The target is a YlxR domain-containing protein from Actinomycetes.

Target sequence: MGHDAERTGPERTCVGCRKAAPRAQLLRLVREETLPGAAPRIRYDPSRSAPGRGAWIHADAQCLDLAITRGGLARSFRGAVDTGLLVGDLEELAPTTSWKR

Starting minibinder: DYLFGKKSAEYVYKDKRFKYVLKGGRLIRYKKINGKWVKNAEVEARVKKEGNKIVARFPKAPDTYLLIFQYAVYKILRKYFKNLPIYFIYRQ

Predicted complex (target, then binder):
Amino acid sequence: MGHDAERTGPERTCVGCRKAAPRAQLLRLVREETLPGAAPRIRYDPSRSAPGRGAWIHADAQCLDLAITRGGLARSFRGAVDTGLLVGDLEELAPTTSWKR
Amino acid sequence: DYLFGKKSAEYVYKDKRFKYVLKGGRLIRYKKINGKWVKNAEVEARVKKEGNKIVARFPKAPDTYLLIFQYAVYKILRKYFKNLPIYFIYRQ
């Protein structure tokens, strides 16, 4: 699903590298409700349409590091976030193919 | 076959739920279950310093898990090397 859509459609900015790309080429991440007083949890949204505030990211290790470790997600969601489940959410995915990588 | 010129070196990244060990040309993932690390996945991962860059090759990795393995190797390498470019190669 989404193969043909990766060539066209609305663009979103990757929360890691800050470069625009067609939405179909990006993974969607969403805020998950957490207990009061805890930082909101960020999860992978495979449907791409779950309700709530989202962010978009390349399937790429450097983009993940920028988002998780270098503040990209905290900036996008305007505060501390809990990414403790996010890497596991992505364990079934292949990275975006790149000639330079 | 030495990572960074050391034979049999073991390089480890872990977070709260997973531990990744890069050793002897293999990347091994452990998941914490009932307080114990249990092997969860394994892939061939050849990582060498080639001139001024680091090259990580996954010659036989299945499509499944490849992103998370790329991420684990990236995190391991950035822990020990902060400024070298890192290249990932999947099946030539």

Computation, not experiment, underlies every structure and every effect on binding described here.

## Round 1: Thr64 and Lys75

The starting binder, the first reference, received Thr64→Asn + Lys75→Ala. Both sat in its helix, where Thr64 had no steady target contact and Lys75 formed a salt bridge with target Asp65. Following these replacements, predicted binding was reduced. Asn64 only grazed target Ala94, Ala75 only grazed target Asp65, and the binder shifted. Losing the charge pair was a likely cause.

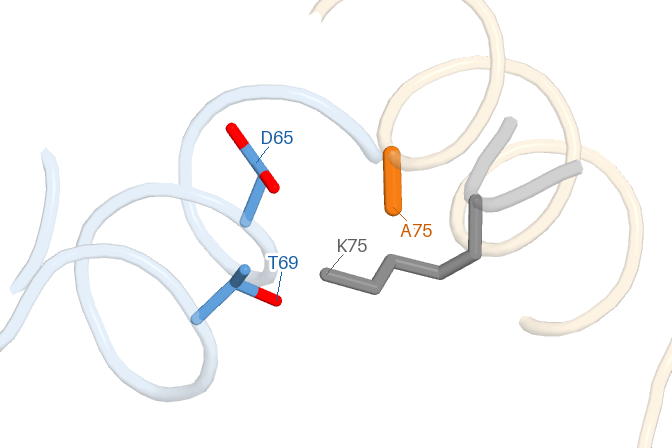
Lys75→Ala near target Asp65 and Thr69, with the old side chain gray, the new one orange and target residues blue. These views use one predicted model apiece and draw its polar contacts as dashes; a bond that most other predictions lack is treated as absent in the text.

## Round 2: Ile68 and Tyr74

Ile68→Asn + Tyr74→Asp changed two helix residues: Ile68 lay against target Glu91, and Tyr74 against target Ala61, Gln62 and Asp65. The variant was predicted to bind far worse. It had no reliable docked structure, but both replacements removed nonpolar surface, and Asp74 may also have repelled target Asp65.

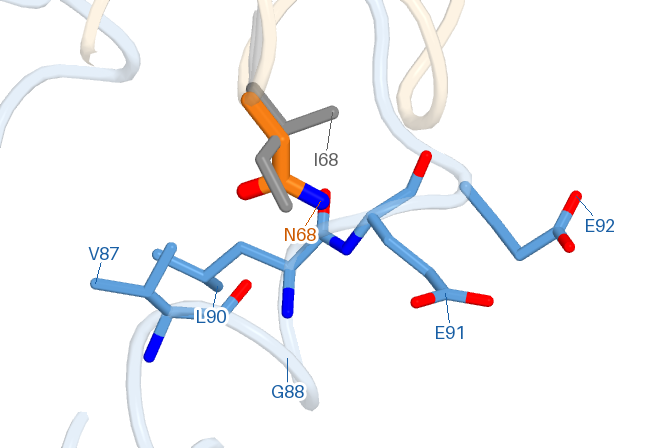
Ile68→Asn, overlaid on the reference pose, near target Val87, Leu90 and Glu91.

## Round 3: Tyr71 and Phe88

Tyr71→Ile + Phe88→Glu replaced a helix ring resting on target Ala61, Leu64 and Asp65, and a strand residue without steady contact. Relative to the reference, the modelled interaction was weaker. Ile71 instead met target Val87, Leu90 and Glu91 as the binder moved, and binder Tyr74 lost its contacts. Glu88 found no partner. The ring at 71 may have kept the helix in place.

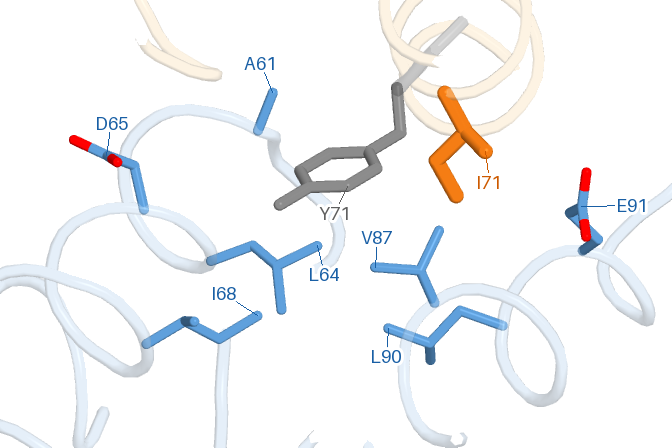
Tyr71→Ile among target Ala61, Leu64, Asp65, Val87, Leu90 and Glu91.

## Round 4: Ile68 and Tyr87

Ile68→Phe + Tyr87→Phe enlarged the helix residue touching target Glu91 and altered a strand residue with no steady contact. The model returned impaired binding. Phe68 reached target Leu64, Val87, Leu90 and Glu91, while binder Phe87 stayed unengaged. The added contacts did not explain the loss, though the ring may have been too bulky.

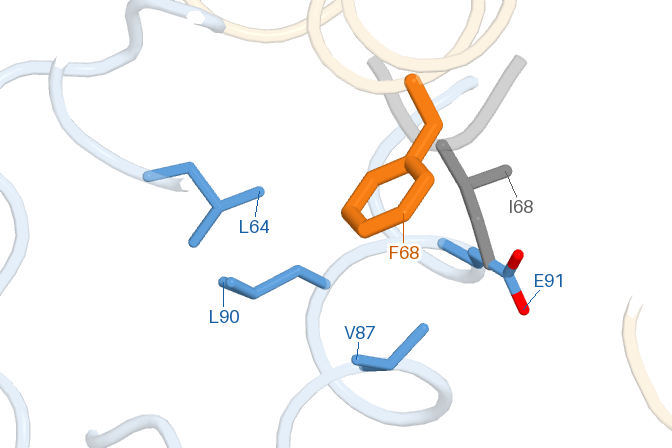
Ile68→Phe beside target Leu64, Val87, Leu90 and Glu91.

## Round 5: Thr64 and Arg91

Thr64→Phe + Arg91→His changed a helix residue and a strand residue, neither in steady contact with the target. Following this pair, predicted binding was enhanced, and the variant became the reference. Phe64 nestled against target Leu27, Tyr44, Leu90 and Leu93, and binder Phe69 gained target Ala94. Covering that hydrophobic patch plausibly helped, although His91, still without a partner, was not tested separately.

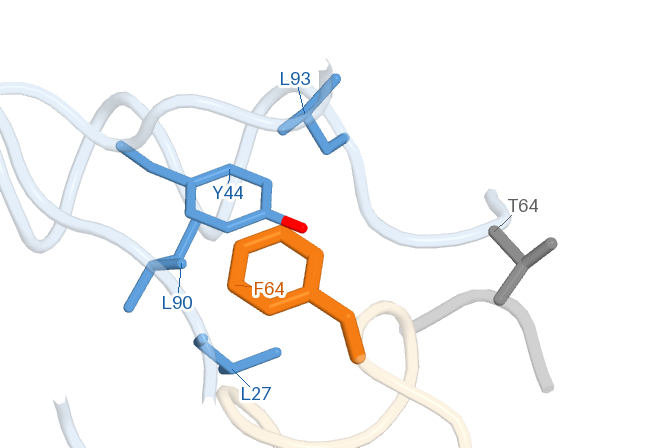
Thr64→Phe, with the old binder overlaid on the new pose, near target Leu27, Tyr44, Leu90 and Leu93.

## Round 6: Phe69 and Tyr71

Next came Phe69→Leu + Tyr71→Trp in the helix. Phe69 had touched target Ala94 and Trp99, and Tyr71 target Ala61, Leu64 and Asp65. The variant was expected to bind far worse, and could not be placed with confidence. Tryptophan may have crowded its site, or leucine may have fallen short of the old ring's reach.

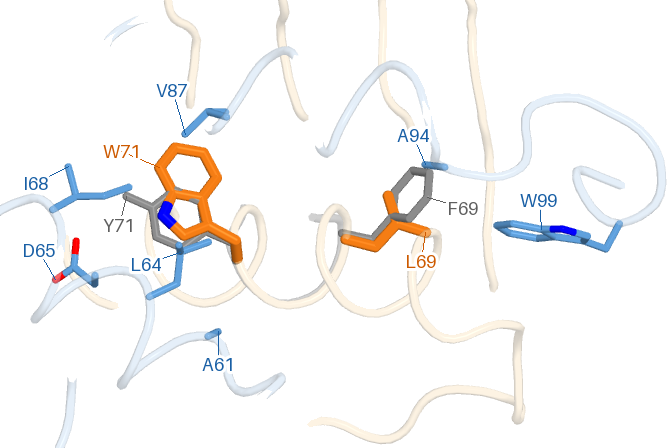
Phe69→Leu + Tyr71→Trp, overlaid on the reference pose, near target Ala61, Leu64, Asp65, Ala94 and Trp99.

## Round 7: Ala41 and Lys75

Ala41→Ser + Lys75→Tyr altered a strand residue brushing target Pro95 and Thr96, and the lysine paired with target Asp65. Compared with the reference, the computed interaction was weaker. Ser41 settled against target Thr96, but Tyr75 held no steady contact. As in round 1, a neutral side chain apparently could not stand in for the salt bridge.

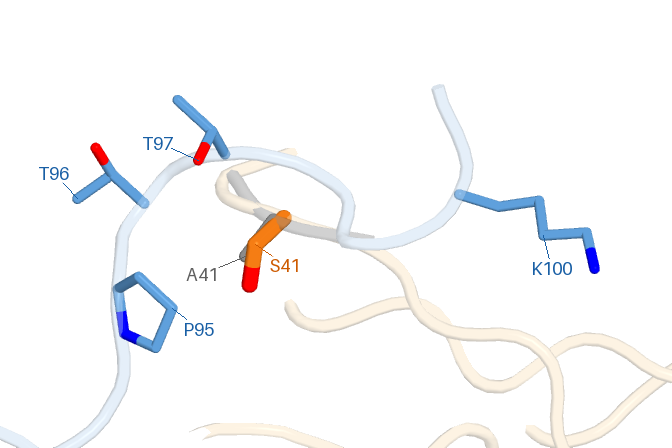
Ala41→Ser beside target Pro95 and Thr96.

## Round 8: Ile68 and Phe69

Ile68→Trp + Phe69→Trp enlarged adjacent helix residues, the first touching target Leu90 and Glu91, the second target Ala94 and Trp99. The model indicated severely impaired binding. No dependable pose emerged, so crowding by the two large indole rings was only a plausible explanation.

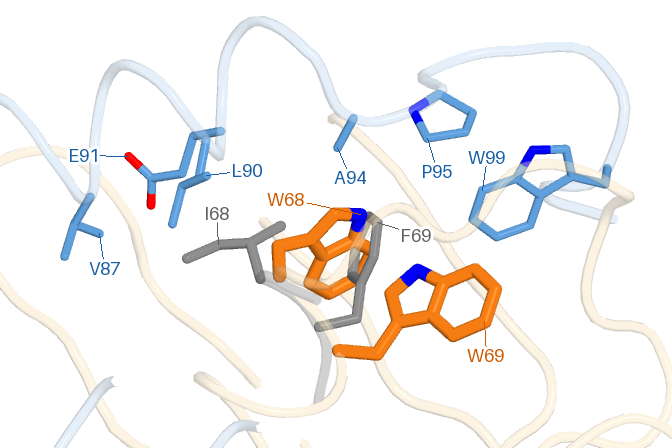
Ile68→Trp + Phe69→Trp, overlaid on the reference pose, near target Leu90, Glu91, Ala94 and Trp99.

## Round 9: Arg17 and Phe64

Arg17→Glu + Phe64→Leu reversed a loop charge paired with target Glu92 and shrank the residue covering target Leu27, Tyr44, Leu90 and Leu93. Following these changes, predicted binding fell. The binder shifted, Glu17 had no partner, and binder Leu64 met target Leu27, Tyr44 and Trp99. An acid probably suited this acidic stretch of the target poorly.

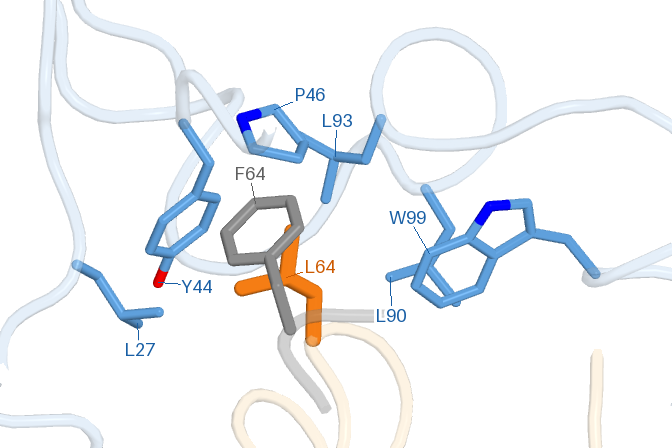
Phe64→Leu among target Leu27, Tyr44, Leu90, Leu93 and Trp99.

## Round 10: Asp15 and Gly25

Asp15→Ser + Gly25→Asn changed two loop residues. Asp15 sat close to target Glu91, also negative, while Gly25 had no steady contact. The variant was predicted to bind better and became the reference. Ser15 hydrogen-bonded to target Glu91, binder Lys16 gained target Gly84, and Asn25 remained unengaged. Trading repulsion for a hydrogen bond was the likeliest benefit, though neither replacement was isolated.

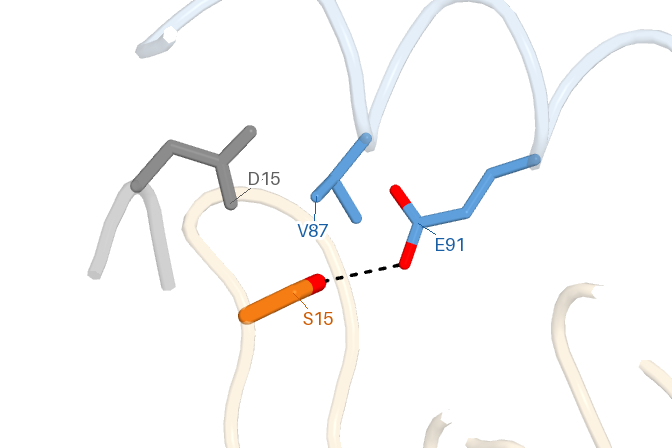
Asp15→Ser, with the old binder overlaid on the new pose, near target Val87 and Glu91.

## Round 11: Lys39 and Tyr71

Lys39→His + Tyr71→Val replaced a strand residue grazing target Ser98 and the ring on target Ala61, Leu64 and Asp65. Against the reference, the modelled interaction was much weaker. His39 still grazed target Ser98, but Val71 kept only target Ala61, and binder Lys75 lost its salt bridge. Valine was probably too short to span this surface.

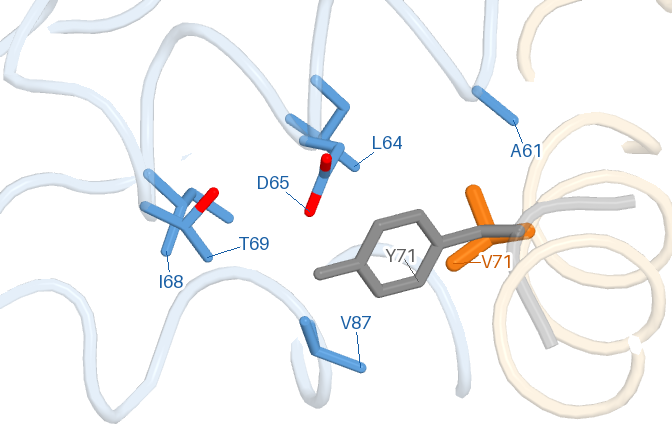
Tyr71→Val beside target Ala61, Leu64 and Asp65.

## Round 12: Arg46 and Leu67

In Arg46→Tyr + Leu67→His, the strand arginine had no steady contact, while the helix leucine rested on target Ala59 and Asp60. The model gave greatly impaired binding. Tyr46 found no partner, and His67 retained only target Ala59. A flat, polar ring likely fitted poorly where leucine had supplied nonpolar packing.

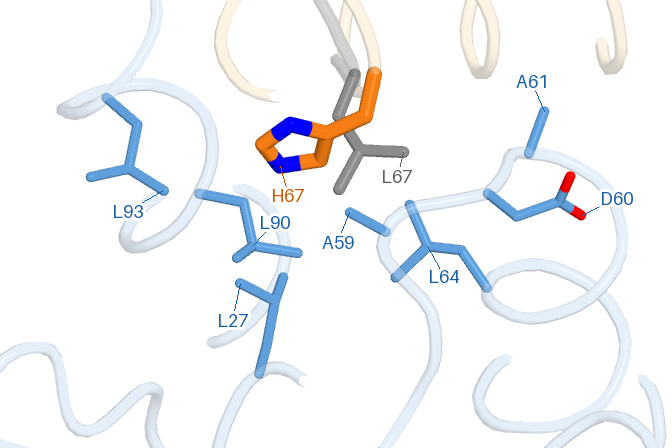
Leu67→His near target Ala59, Asp60, Leu64 and Leu90.

## Round 13: Lys16 and Arg29

Lys16→Thr + Arg29→Lys altered a loop residue on target Gly84 and a strand residue lightly touching target Glu91, Ala94 and Pro95. Following the pair, computed binding was reduced. Lys29 hydrogen-bonded to the backbone of target Glu91, but Thr16 lost contact and binder Phe69 left target Ala94. Those losses may have outweighed the gains, which included a salt bridge from binder Lys31 to target Glu92.

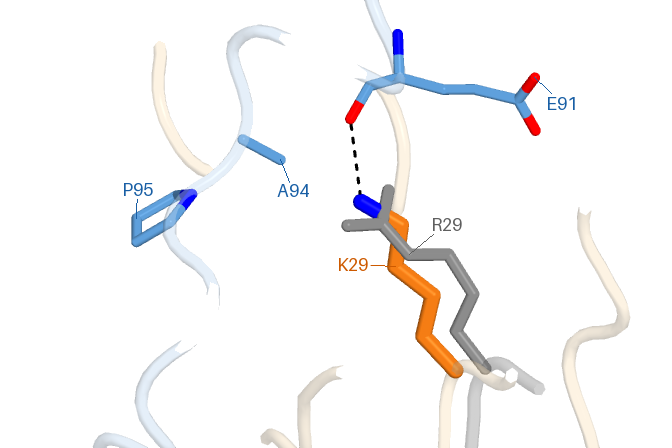
Arg29→Lys beside target Glu91, Ala94 and Pro95.

## Round 14: Ser15 and Glu44

Ser15→Lys + Glu44→Gln replaced the loop serine bonded to target Glu91 and a strand residue without steady contact. The variant was predicted to bind about equally, and the reference stayed. Lys15 made no steady contact despite its complementary charge, while Gln44 lay against target Lys100. Gains and losses may have cancelled, or simply avoiding an acid at binder position 15 may have been enough.

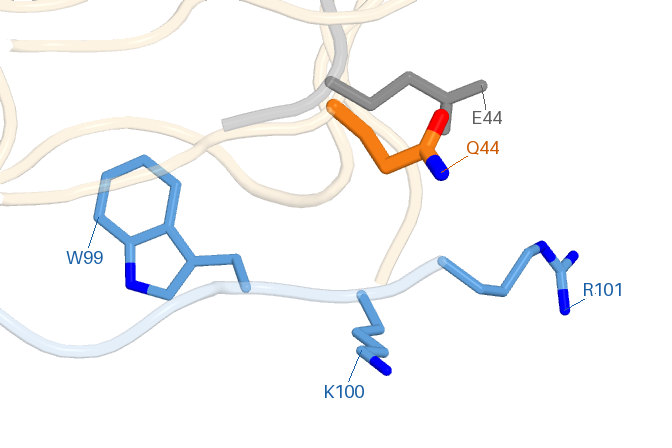
Glu44→Gln near target Trp99, Lys100 and Arg101.

## Round 15: Asp63 and Phe64

Asp63→Pro + Phe64→Thr changed two helix residues. Asp63 had no steady contact, and in this reference Phe64 only skimmed target Leu93. Relative to the reference, the predicted interaction was stronger, and both replacements were carried forward. Pro63 just brushed target Ala59, and Thr64 target Leu27 and Leu93, too little to explain the gain. Proline may have stiffened the beginning of the helix, or removing an acid may have helped.

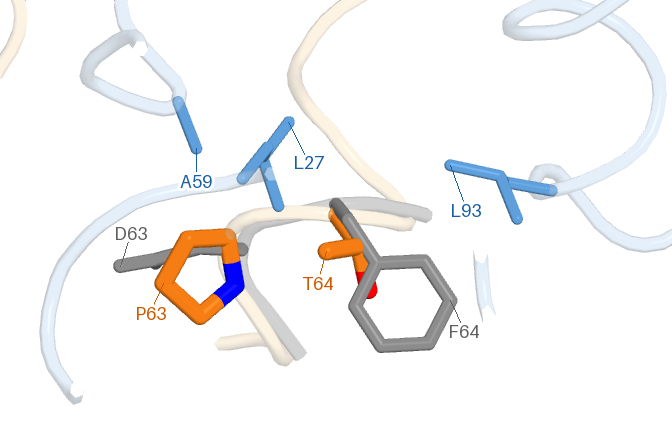
Asp63→Pro + Phe64→Thr near target Leu27, Ala59 and Leu93.

## Round 16: Arg17 and Glu44

Arg17→Ile + Glu44→Trp replaced the loop arginine paired with target Glu92 and the unengaged strand glutamate. The model reported impaired binding. Trp44 leaned on target Lys100, and both it and binder Glu42 formed backbone hydrogen bonds with target Trp99, but Ile17 had no partner. Together with round 9, this suggested that the salt bridge mattered.

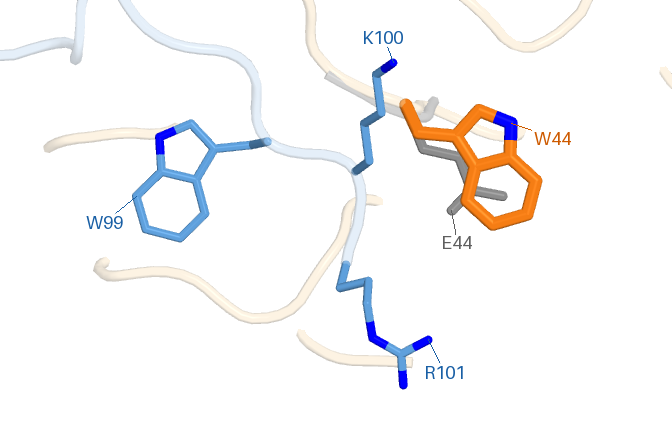
Glu44→Trp near target Trp99, Lys100 and Arg101.

## Round 17: Arg29 and Tyr71

Before Arg29→Met + Tyr71→Phe, the strand arginine hydrogen-bonded to the backbone of target Glu91, and the tyrosine covered target Ala61, Leu64 and Asp65. Following the replacements, predicted binding was reduced. Phe71 kept those contacts and added target Val87, while Met29 touched target Glu91 and Ala94 without the hydrogen bond. Losing either the arginine's charged group or the tyrosine's hydroxyl could have been responsible.

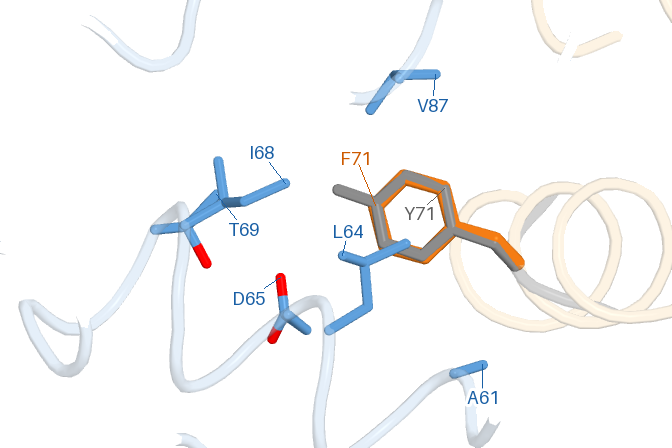
Tyr71→Phe beside target Ala61, Leu64, Asp65 and Val87.

## Round 18: Thr64 and Ile68

Thr64→Tyr + Ile68→Tyr enlarged two helix residues, one grazing target Leu27 and Leu93, the other resting on target Glu91. The variant was expected to bind far worse. Tyr64 scarcely reached target Leu93, whereas Tyr68 met target Leu64, Val87, Leu90 and Glu91. The contacts alone did not explain this, but a bulky ring with a hydroxyl may have sat badly among mostly nonpolar neighbours.

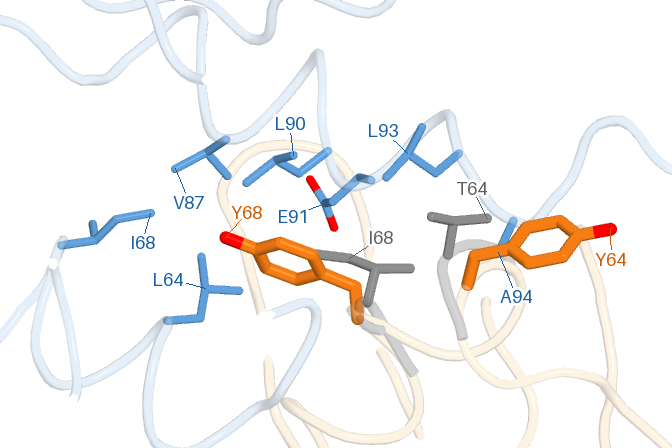
Thr64→Tyr + Ile68→Tyr near target Leu64, Val87, Leu90, Glu91 and Leu93.

## Round 19: Gln70 and Tyr74

Gln70→Ile + Tyr74→Phe changed a helix residue lightly touching target Ala61 and the ring on target Ala61, Gln62 and Asp65. Compared with the reference, the modelled interaction was weaker. Ile70 pressed against target Ala61, binder Phe88 lost that same contact, and Phe74 no longer reached target Gln62. The hydroxyl may have suited this polar edge, or isoleucine may have displaced Phe88.

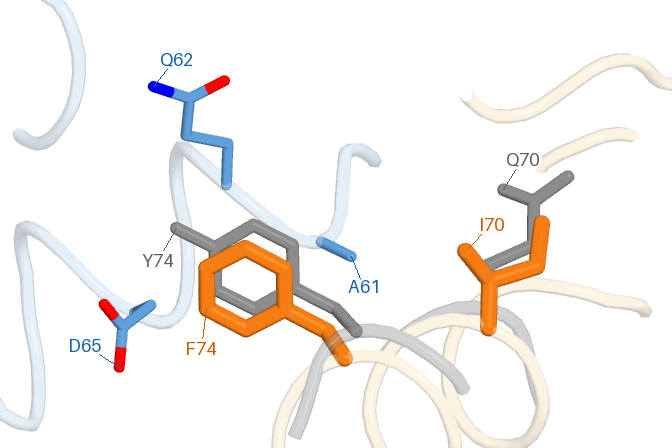
Gln70→Ile + Tyr74→Phe beside target Ala61, Gln62 and Asp65.

## The best design and what the target wants

The round 15 variant ranked highest, with predicted binding far better than the start and a confidently modelled interface. It carried Asp15→Ser + Gly25→Asn + Asp63→Pro + Arg91→His, with position 64 back at threonine.

Final sequence: DYLFGKKSAEYVYKSKRFKYVLKGNRLIRYKKINGKWVKNAEVEARVKKEGNKIVARFPKAPPTYLLIFQYAVYKILRKYFKNLPIYFIYHQ

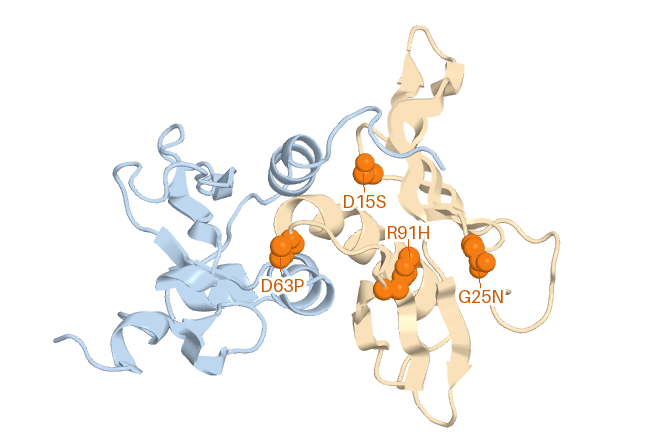
The final complex, with the target pale blue, the binder pale orange and side chains differing from the start as orange spheres.

The predictions favored a binder helix with Tyr71 and Tyr74 over target Ala61 and Asp65, and a positive Lys75 paired with that aspartate. They favored medium aliphatic side chains at binder positions 67 and 68, with leucine on target Ala59, Asp60 and Leu90, and isoleucine on target Glu91. The aromatic binder residues Tyr65 and Phe69 covered target Ala94, Pro95 and Trp99, while position 64 did not require a ring.

Around target Glu91 and Glu92, the predictions favored hydrogen-bond donors and positive charge, supplied by binder Ser15, Arg17, Tyr20 and Arg29. They disfavored acids at binder positions 15 and 17, histidine at 67, rings or asparagine at 68, and every alternative tried at 71, even when contacts were added. Because replacements came in pairs, each single-position preference remains an inference.